Recognizing a Helical Surface on a Fungal EthD Domain

A helical surface that mixes greasy and charged side chains poses two problems at once. A binder must cover the exposed leucines and methionine, yet any lysine, carboxylate or amide that it buries along the way needs a partner to replace water. The target here was such a surface on an EthD domain-containing protein from Dothideomycetidae, and the binder was an antibody Fv. All structures and binding effects described here were inferred by computation, and none was observed experimentally.

Target sequence: MTISTVLLPPPPPGSTPFDITYYLETHMPLVTNLFSPFGLVKWEVIQFSSPDGTAPAFVVQTILHWESEEGMERANASEAGKMLGKDIGNFGVTMPVRVGGEVVGEKRVG

Starting antibody: VH: EVQLVESGGGLVQPDGSLRLSCAVSGYTFGDYDFLNWIRQTPGKGLEWVASVLGTGFKNYNPSVKGRITISRDGSKNTFYLQMNSLRAEDTAVYYCAKSNFLDIGDALDVWGQGTLVTVSS VL: DIQLTQSPSSLSASVGDRVTITCRASKSINEEYGNYLNWYQQKPGRAPKLLIYATSSLQSGVPSRFSGSGSGTDFTLTISSLQPEDFATYYCQQFSGLRATFGQGTKVEIK

Folding the sequences together gives this model.
């Protein structure tokens, strides 16, 4: 199973807060449209908070699941990433952190 | 030569419907081209209404969402703007204009001549 | 939403004058994300015509007396020596993703 993840750091103090509504209702549908031809199967968006009230290191994680590593690599090499980059200002101003990987272990417990 | 030609404007009653067309010639839309509808009124200037990307992705100005639908005739070079529940504030000249996400800074490089929509009050 | 505010709303100038029009964005237009500011000219009864794309690049067929500059929130269109055919309304415009906004326009009139 091939995955990639995007980690969104908190916006700088005093700047516009991250817009989760825009992200889910517009940005992620654009991601789906642009990446589905390359084998994007699923995405999940995790919004973080700290129970103790401190700012988390990242406010959002987006997990992308791909049919294959080859599809993911083709998507990353395509111009779709540039188009998605142009949309960053509509939900946040902080540069996303991107990494890819493979599931190298799992276990069902129960 | 790339040309965009709007049609379908006219006089319409409040709460009526109208479909505008934009015929594109001399250019084939790829995945990163997008067709835009822009309207202009004497009092408000230019206002972006909707876009459709060559991949089919659609985006709308929040002020018109739910009343206006952009579409494309399959993979053909004709685009539509379906306008429903029309109000006086929708009276404008409607332009279609193309841009390419990867070229020219997303600029609207080719515009049609415009088509007038008048919603009687 | 990025609001674009042009100054002035109108101006009168003579042939040969240097004309400067400004466009201020409510949020930074980030070239590192591939976002740029564009300029258009519109004459009465006509569609707008692209003059400047990507902040400072001159569109093909546009005279070299037109120039664009700026970054962040502050952008400028300059006409170095105004000609009779330059009396028109000028608009700035930007895309963020697929969303576009325009400035309210600057009308340039003969003095």
């Amino acid at each position: 199973m091939t995955i990639s993840t995007v980690l969104l750091p908190p916006p700088p103090p005093g700047s516009t807060p991250f817009d989760i509504t825009y992200y889910l209702e517009t940005h992620m549908p654009l991601v789906t449209n642009l990446f589905s031809p390359f084998g994007l199967v699923k995405w999940e968006v995790i919004q973080f908070s700290s129970p103790d009230g401190t700012a988390p290191a990242f406010v959002v994680q987006t997990i992308l699941h791909w049919e294959s590593e080859e599809g993911m690599e083709r998507a990353n090499a395509s111009e779709a990433g540039k188009m998605l980059g142009k949309d960053i200002g509509n939900f946040g101003v902080t540069m996303p952190v991107r990494v890819g990987g493979e599931v190298v272990g799992e276990k069902r417990v129960g | 030569e790339v040309q965009l030609v709007e049609s379908g404007g006219g006089l319409v009653q409040p709460d009526g419907s109208l479909r505008l067309s934009c015929a594109v010639s001399g250019y084939t839309f790829g995945d990163y081209d997008f067709l835009n509808w822009i309207r202009q009124t004497p009092g408000k200037g230019l206002e972006w209404v909707a876009s459709v990307l060559g991949t089919g992705f659609k985006n709308y100005n929040p002020s018109v969402k739910g009343r206006i639908t952009i579409s494309r005739d399959g993979s053909k070079n004709t685009f539509y703007l379906q306008m429903n529940s029309l109000r006086a504030e929708d009276t404008a000249v409607y332009y279609c204009a193309k841009s390419n996400f990867l070229d020219i800074g997303d600029a609207l490089d080719v515009w049609g001549q415009g088509t007038l929509v008048t919603v009687s009050s | 939403d990025i609001q674009l505010t042009q100054s002035p709303s109108s101006l009168s100038a003579s042939v040969g004058d240097r004309v400067t029009i400004t466009c201020r964005a409510s949020k930074s237009i980030n070239e590192e994300y591939g976002n740029y500011l564009n300029w258009y000219q519109q004459k009465p009864g006509r569609a707008p015509k692209l003059l400047i794309y990507a902040t400072s690049s001159l569109q093909s067929g546009v005279p070299s007396r037109f120039s664009g500059s700026g970054s962040g929130t502050d952008f400028t269109l300059t006409i170095s020596s105004l000609q009779p055919e330059d009396f028109a309304t000028y608009y700035c415009q930007q895309f963020s993703g697929l969303r576009a906004t325009f400035g309210q326009g600057t009308k340039v009139e003969i003095k």

Residues are numbered sequentially along each chain, and antibody residues are marked heavy or light. At the start, the heavy chain covered the target's P29 to N33 and E79 to K86, with a salt bridge from heavy D106 to K86, while the light chain reached Y22 and parts of the stretch from K86 to M95. Each variant was compared with the working design, the best one found up to that point.

The first variant combined heavy G56S, F57Y and F101W. In CDR-H2, heavy G56 had grazed the target's N33 and heavy F57 had rested on P29, L30 and N33; in CDR-H3, heavy F101 had lain against K82, M83 and K86. The predicted effect was strongly negative. No reliable binding arrangement emerged, so the new side chains could not be assessed. All three were larger than those they replaced, making crowding a possible but unproven cause.

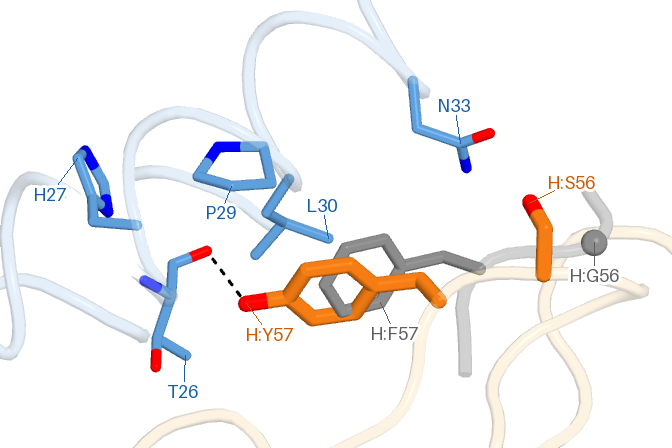
Heavy F57Y and G56S near the target's T26, P29, L30 and N33, with old side chains gray, new ones orange and target residues blue. Here and below, any dashes link polar atoms that lie close in one sampled model; the text follows the consensus of the predictions, so the two can differ.

Heavy Y32M, T55S and N59F came next. Heavy Y32, in CDR-H1, had touched the target's E79 and A80 and hydrogen-bonded to the A80 backbone. Heavy T55, in CDR-H2, had bonded to N33 through both backbone and side chain, and nearby heavy N59 had brushed T26. The modelled interface deteriorated. Methionine met E79 and M83 without the bond to A80, serine kept only the side-chain bond to N33, and phenylalanine found no lasting partner. The lost bonds may have outweighed new light-chain contacts with L30 and N90.

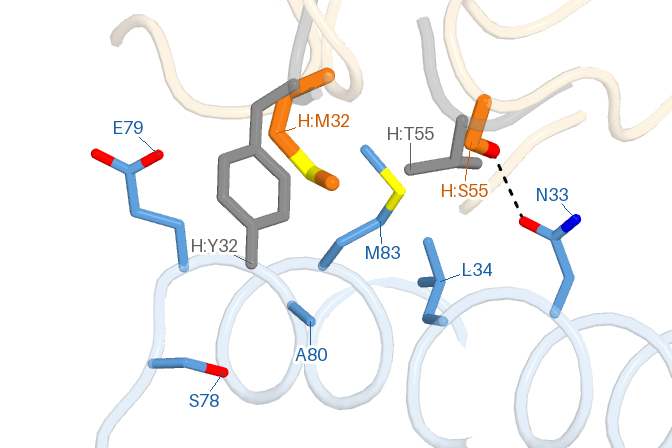
Heavy Y32M and T55S beside the target's N33, L34, E79, A80 and M83.

Another variant joined heavy L53R and F101M to light S96D. Heavy L53, in CDR-H2, and heavy F101 had both covered the target's M83, and the backbone of light S96, in CDR-L3, had bonded to N90. The combination was computed to be highly unfavorable, and the antibody could not be placed with any certainty. A charged arginine would be a poor neighbor for methionine, but the three mutations could not be judged separately.

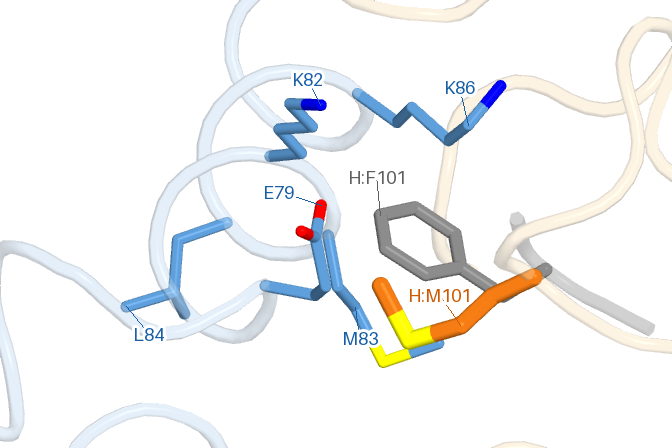
Heavy F101M near the target's K82, M83 and K86, with the variant laid onto the earlier design's pose.

Heavy T55Y, tried alone, replaced the threonine that held the target's N33 with two hydrogen bonds. It was expected to reduce affinity sharply. Tyrosine lay against L34 but made neither bond, and heavy Y32 lost its packing with A80. A large ring apparently could not substitute for a short side chain whose hydroxyl sat within reach of the asparagine amide.

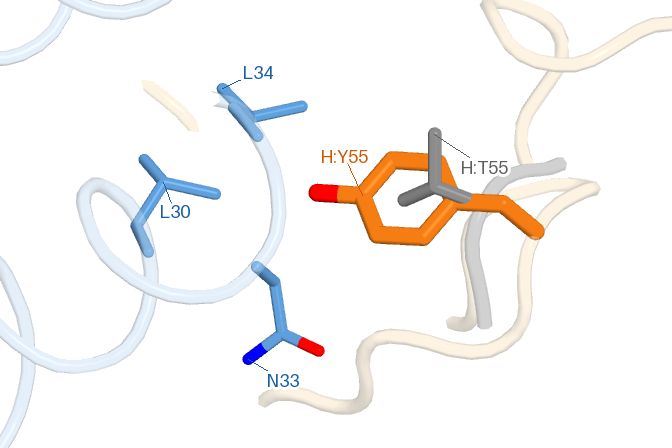
Heavy T55Y with the target's L30, N33 and L34.

Heavy L53I and T55L were then combined with light K27E. The heavy residues had engaged the target's M83 and N33, respectively, and light K27, in CDR-L1, had only skimmed G89. This set was predicted to be very harmful. Isoleucine still reached M83 and glutamate gained a hydrogen bond to T16, but leucine made only glancing contact with N33 and L34. As with tyrosine, removing the bonds to N33 was a plausible cause, although other mutations were present here.

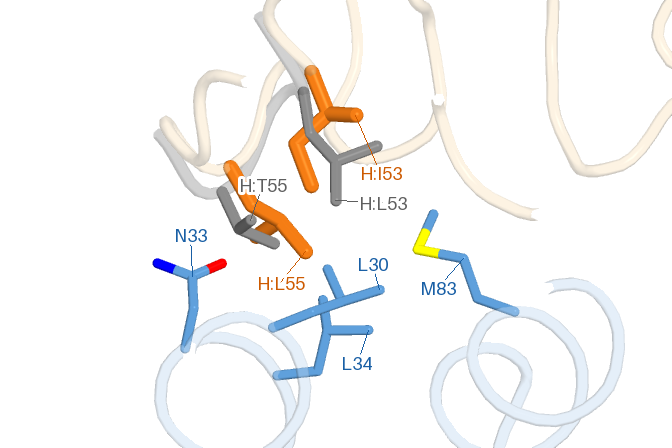
Heavy L53I and T55L facing the target's L30, N33, L34 and M83.

Heavy Y32W, G56S and N59S altered the tyrosine bonded to the target's A80 and two residues at the fringes of N33 and T26. The modelled interface deteriorated severely, leaving no trustworthy pose to inspect. Both variants containing heavy G56S had ended this way, which could mean that the loop needs the conformational freedom of glycine, though that mutation was never isolated.

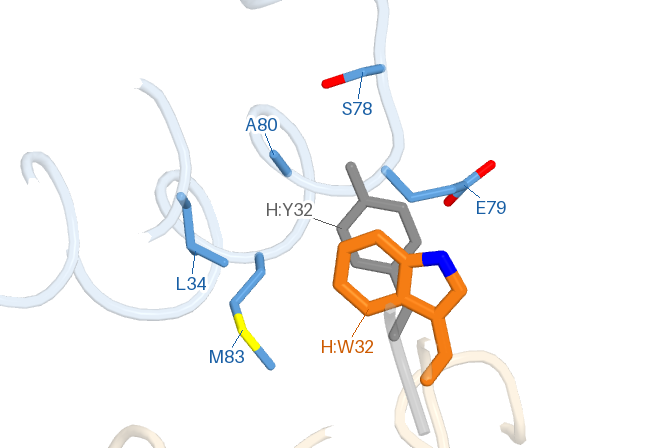
Heavy Y32W near the target's L34, E79, A80 and M83.

The next variant carried heavy F57Y and F101Y with light G34R. The phenylalanines had covered the target's patches around L30 and M83, and the backbone of light G34, in CDR-L1, had bonded to K86. The predicted effect was negative, and the antibody shifted on the target. Heavy Y57 kept its packing and added a bond to the T26 backbone, heavy Y101 moved to L30, L34 and M83, and light R34 lay along M83 and K86. Heavy Y32 lost its hold on E79 and A80, and heavy L53 left M83, so the rearrangement seems to have cost more than it returned.

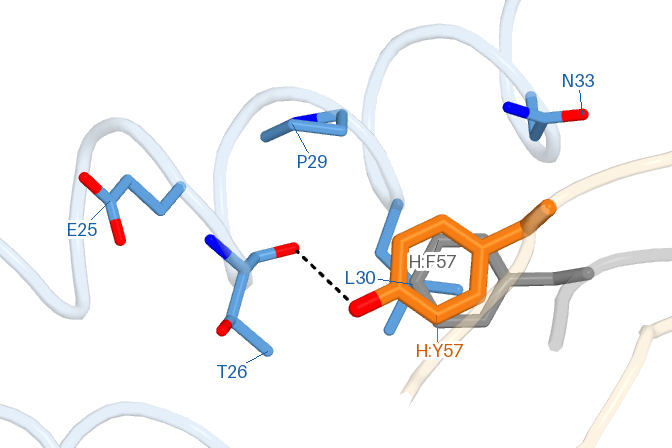
Heavy F57Y with the target's T26, P29, L30 and N33.

Heavy L53M exchanged the leucine resting on the target's M83 for a more flexible hydrophobic residue. It was predicted to be harmless but no more. Methionine reached both M83 and L34, and some other contacts appeared, while the light chain lost two hydrogen bonds to K86. Gains and losses apparently balanced, and leucine was retained.

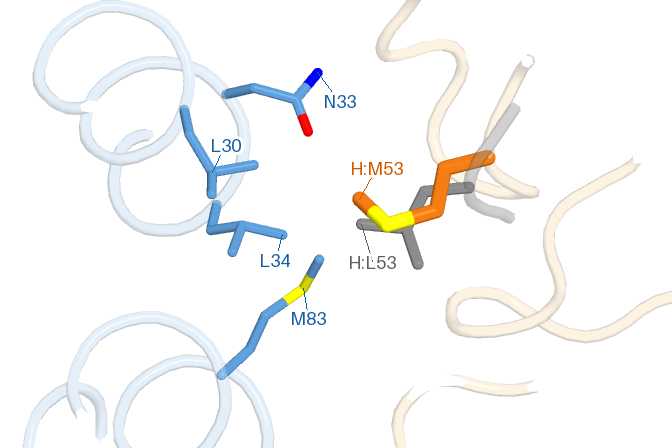
Heavy L53M among the target's L30, N33, L34 and M83.

Light A100G removed a methyl group from a CDR-L3 residue that had no regular contact with the target. The modelled interface improved, and this variant became the working design. Glycine itself remained out of contact, but light L98 now rested on the target's T26 and L30 and bonded through its backbone to D87. The smaller, more flexible residue probably allowed the loop to settle closer to the helices.

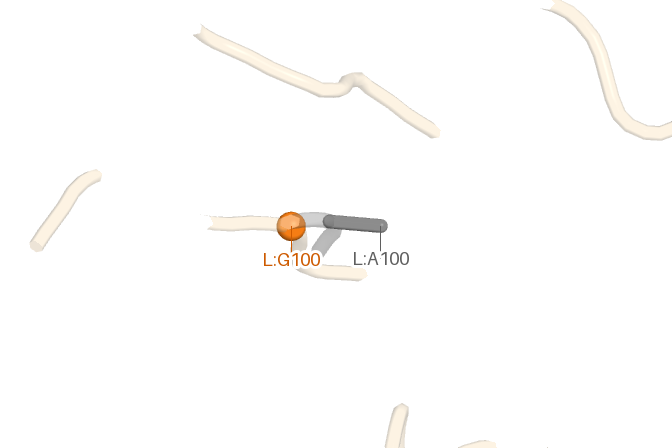
Light A100G, with no target residue close enough to be drawn.

On this background, light E31G, G34L and G97K were introduced together. Light E31, in CDR-L1, had stood clear of the target, light G34 now only grazed K86, and light G97, in CDR-L3, had shared a backbone-to-backbone bond with K86. The set was computed to be unfavorable. In a shifted pose, light K97 formed a salt bridge with the target's D19, lay against Y22 and N90, and bonded to N90 through its backbone. The other two new residues found no stable partner, while light Y33 left I88 and G89 and heavy D106 lost its packing against K86. Attractive contacts at one position were evidently not enough to carry the whole set.

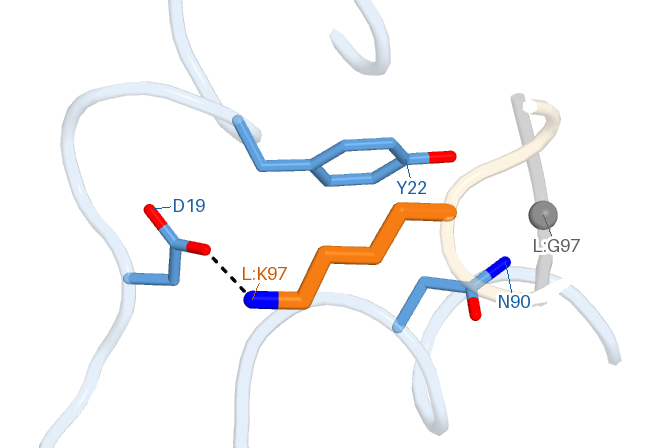
Light G97K with the target's D19, Y22 and N90, the old binder laid onto the new pose.

Heavy D103Y replaced a CDR-H3 aspartate at the edge of the target's K86. The mutation was expected to reduce affinity. Tyrosine made the same marginal contact, so the contacts did not explain the result; losing a negative charge near the lysine was one possibility.

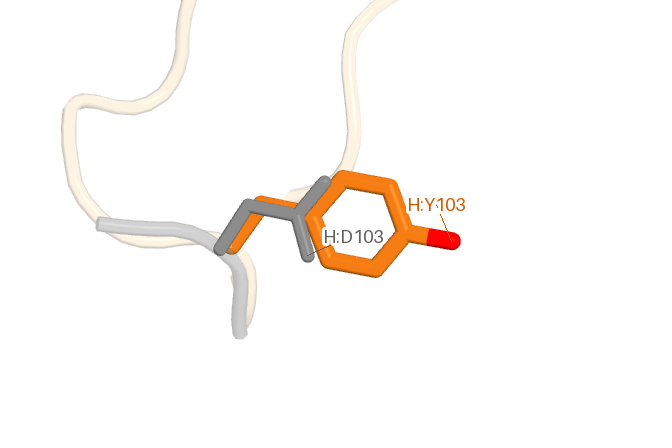
Heavy D103Y, with no target residue near enough to appear.

Heavy L53I, F101M and L102Q changed three residues that had lain against the target's M83, its M83 and K86, and its E79, respectively. The predicted effect was markedly negative. Each replacement kept those neighbors, but the backbone bond from heavy 101 to K86 disappeared and light L98 came away from T26 and L30, despite new CDR-L1 bonds to K86. The altered shapes may have seated the whole antibody less well.

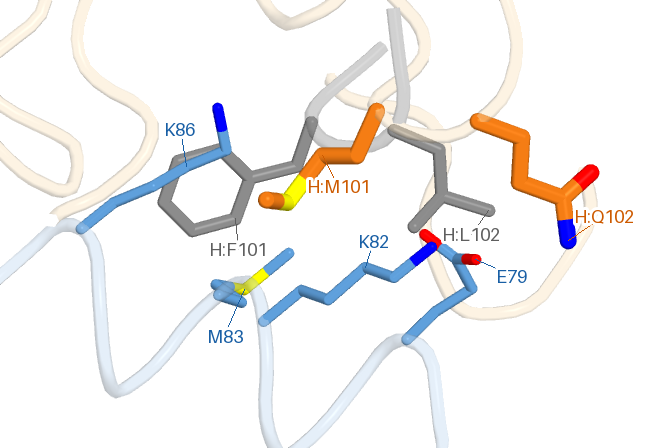
Heavy F101M and L102Q against the target's E79, K82, M83 and K86.

Light E31G was then examined by itself, at a position with no persistent target contact. It was computed to be highly unfavorable. Glycine also stayed away from the target, but light Y33 lost G89 and M95 while gaining a bond to the T94 backbone, and heavy D106 again lost packing with K86. The glutamate may help to organize CDR-L1, and its removal could also have burdened the earlier light-chain triple variant.

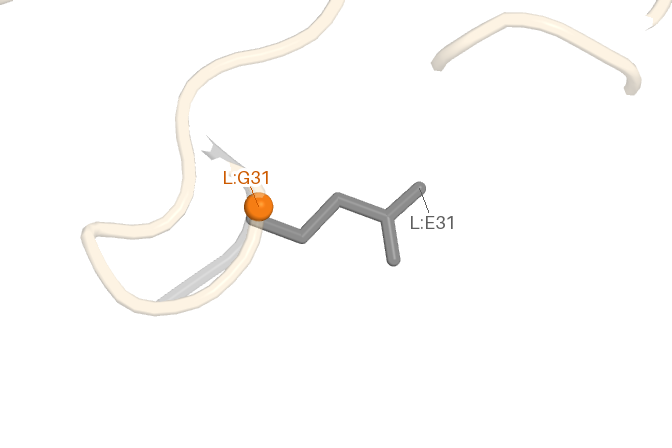
Light E31G, with no target residue within drawing range.

Heavy D31A trimmed a CDR-H1 aspartate that likewise had no settled partner on the target. The predicted effect was neutral. Alanine added no contact of its own; heavy F101 gained the target's L30, while heavy L53 and D106 lost packing with M83 and K86. The carboxylate appeared dispensable, and the working design stayed unchanged.

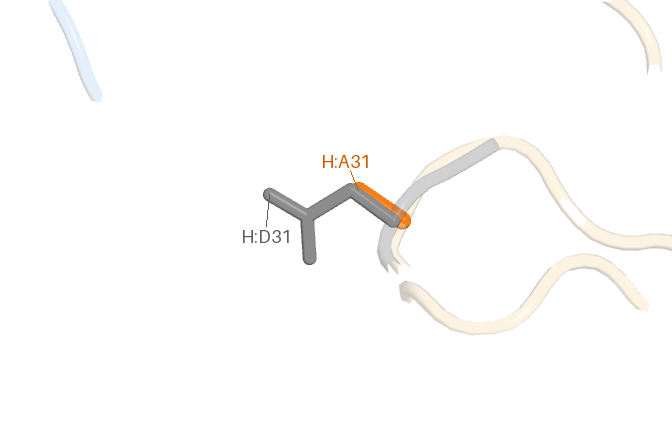
Heavy D31A, with no target residue close enough to be shown.

Heavy D31A was next combined with heavy Y32P and light G97K. Heavy D31 had been out of contact, heavy Y32 had covered the target's E79, A80 and M83 with a bond to A80, and light G97 had bonded to the K86 backbone. This combination was predicted to be helpful, and all three mutations entered the working design. Heavy A31 brushed E79 and M83, and heavy P32 rested on both. Light K97 again paired with D19, lay along Y22 and N90, and made its backbone bond to N90. Heavy T55, F101 and L102 gained L34, D87 and K82, respectively, although light Y33 lost its contact with I88 and its bond to V93. Lysine suits this spot because its methylenes can cover a ring while its amine reaches a carboxylate, and proline may have stiffened CDR-H1, but neither was tested alone.

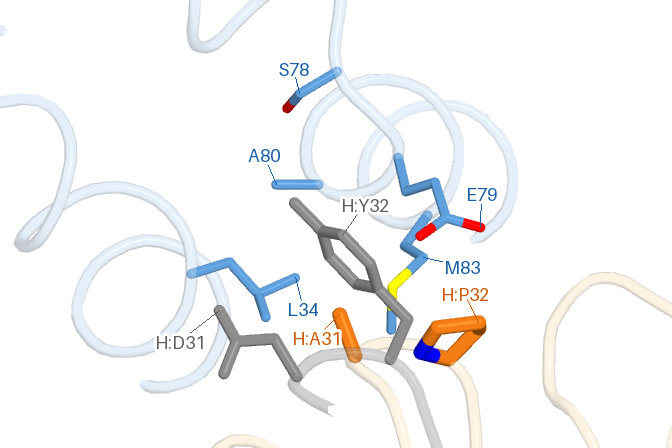
Heavy Y32P and D31A beside the target's E79, A80 and M83.

Heavy F101Y added a hydroxyl to the ring that now touched the target's M83, K86 and D87. Predicted affinity was essentially unchanged. Tyrosine preserved those contacts and the backbone bond to K86, and added hydrogen bonds to D87 and N90. These may merely have repaid the cost of taking polar groups out of water, and phenylalanine was kept.

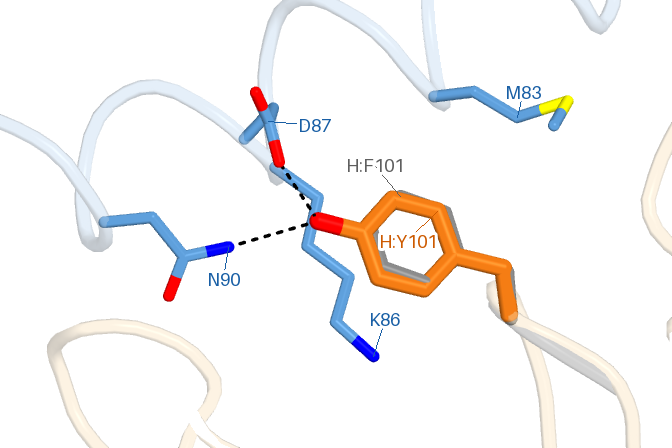
Heavy F101Y with the target's M83, K86, D87 and N90.

The best design overall therefore carried heavy D31A and Y32P with light G97K and A100G. It was predicted to bind far better than the starting antibody, and its interface was modelled with confidence.

Final antibody: VH: EVQLVESGGGLVQPDGSLRLSCAVSGYTFGAPDFLNWIRQTPGKGLEWVASVLGTGFKNYNPSVKGRITISRDGSKNTFYLQMNSLRAEDTAVYYCAKSNFLDIGDALDVWGQGTLVTVSS VL: DIQLTQSPSSLSASVGDRVTITCRASKSINEEYGNYLNWYQQKPGRAPKLLIYATSSLQSGVPSRFSGSGSGTDFTLTISSLQPEDFATYYCQQFSKLRGTFGQGTKVEIK

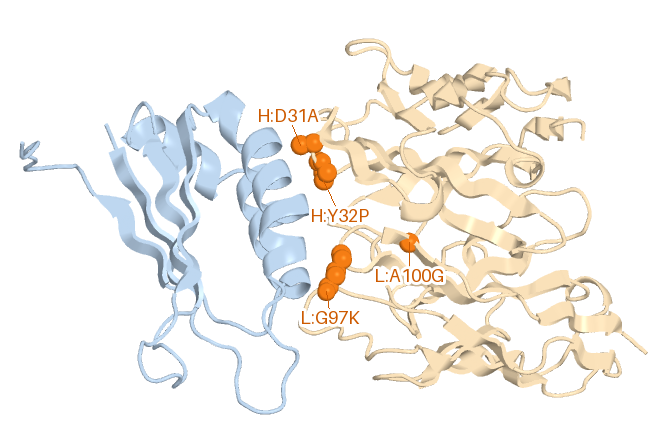
The whole final complex, with the target pale blue, the antibody pale orange and side chains that differ from the start as orange spheres.

For this target, the predictions favor hydrophobic cover with a few well-placed polar groups. The target's M83 is surrounded by proline at heavy 32, leucine or methionine at heavy 53, phenylalanine or tyrosine at heavy 101 and leucine at heavy 102. Its P29 and L30 take the ring of heavy F57, its T26 takes light L98, and its G89 and V93 take light Y33. Among the polar groups, N33 is best served by threonine at heavy 55, K86 pairs with aspartate at heavy 106, and D19 with lysine at light 97. Away from direct contact, the predictions favor glycine at light 100 and glutamate at light 31. They argue against bulky residues at heavy 55 and tyrosine at heavy 103, and, less certainly, against replacing heavy G56 or putting a charge at heavy 53. Extra contacts alone did not ensure a better predicted interface, especially when neighboring loops lost their hold.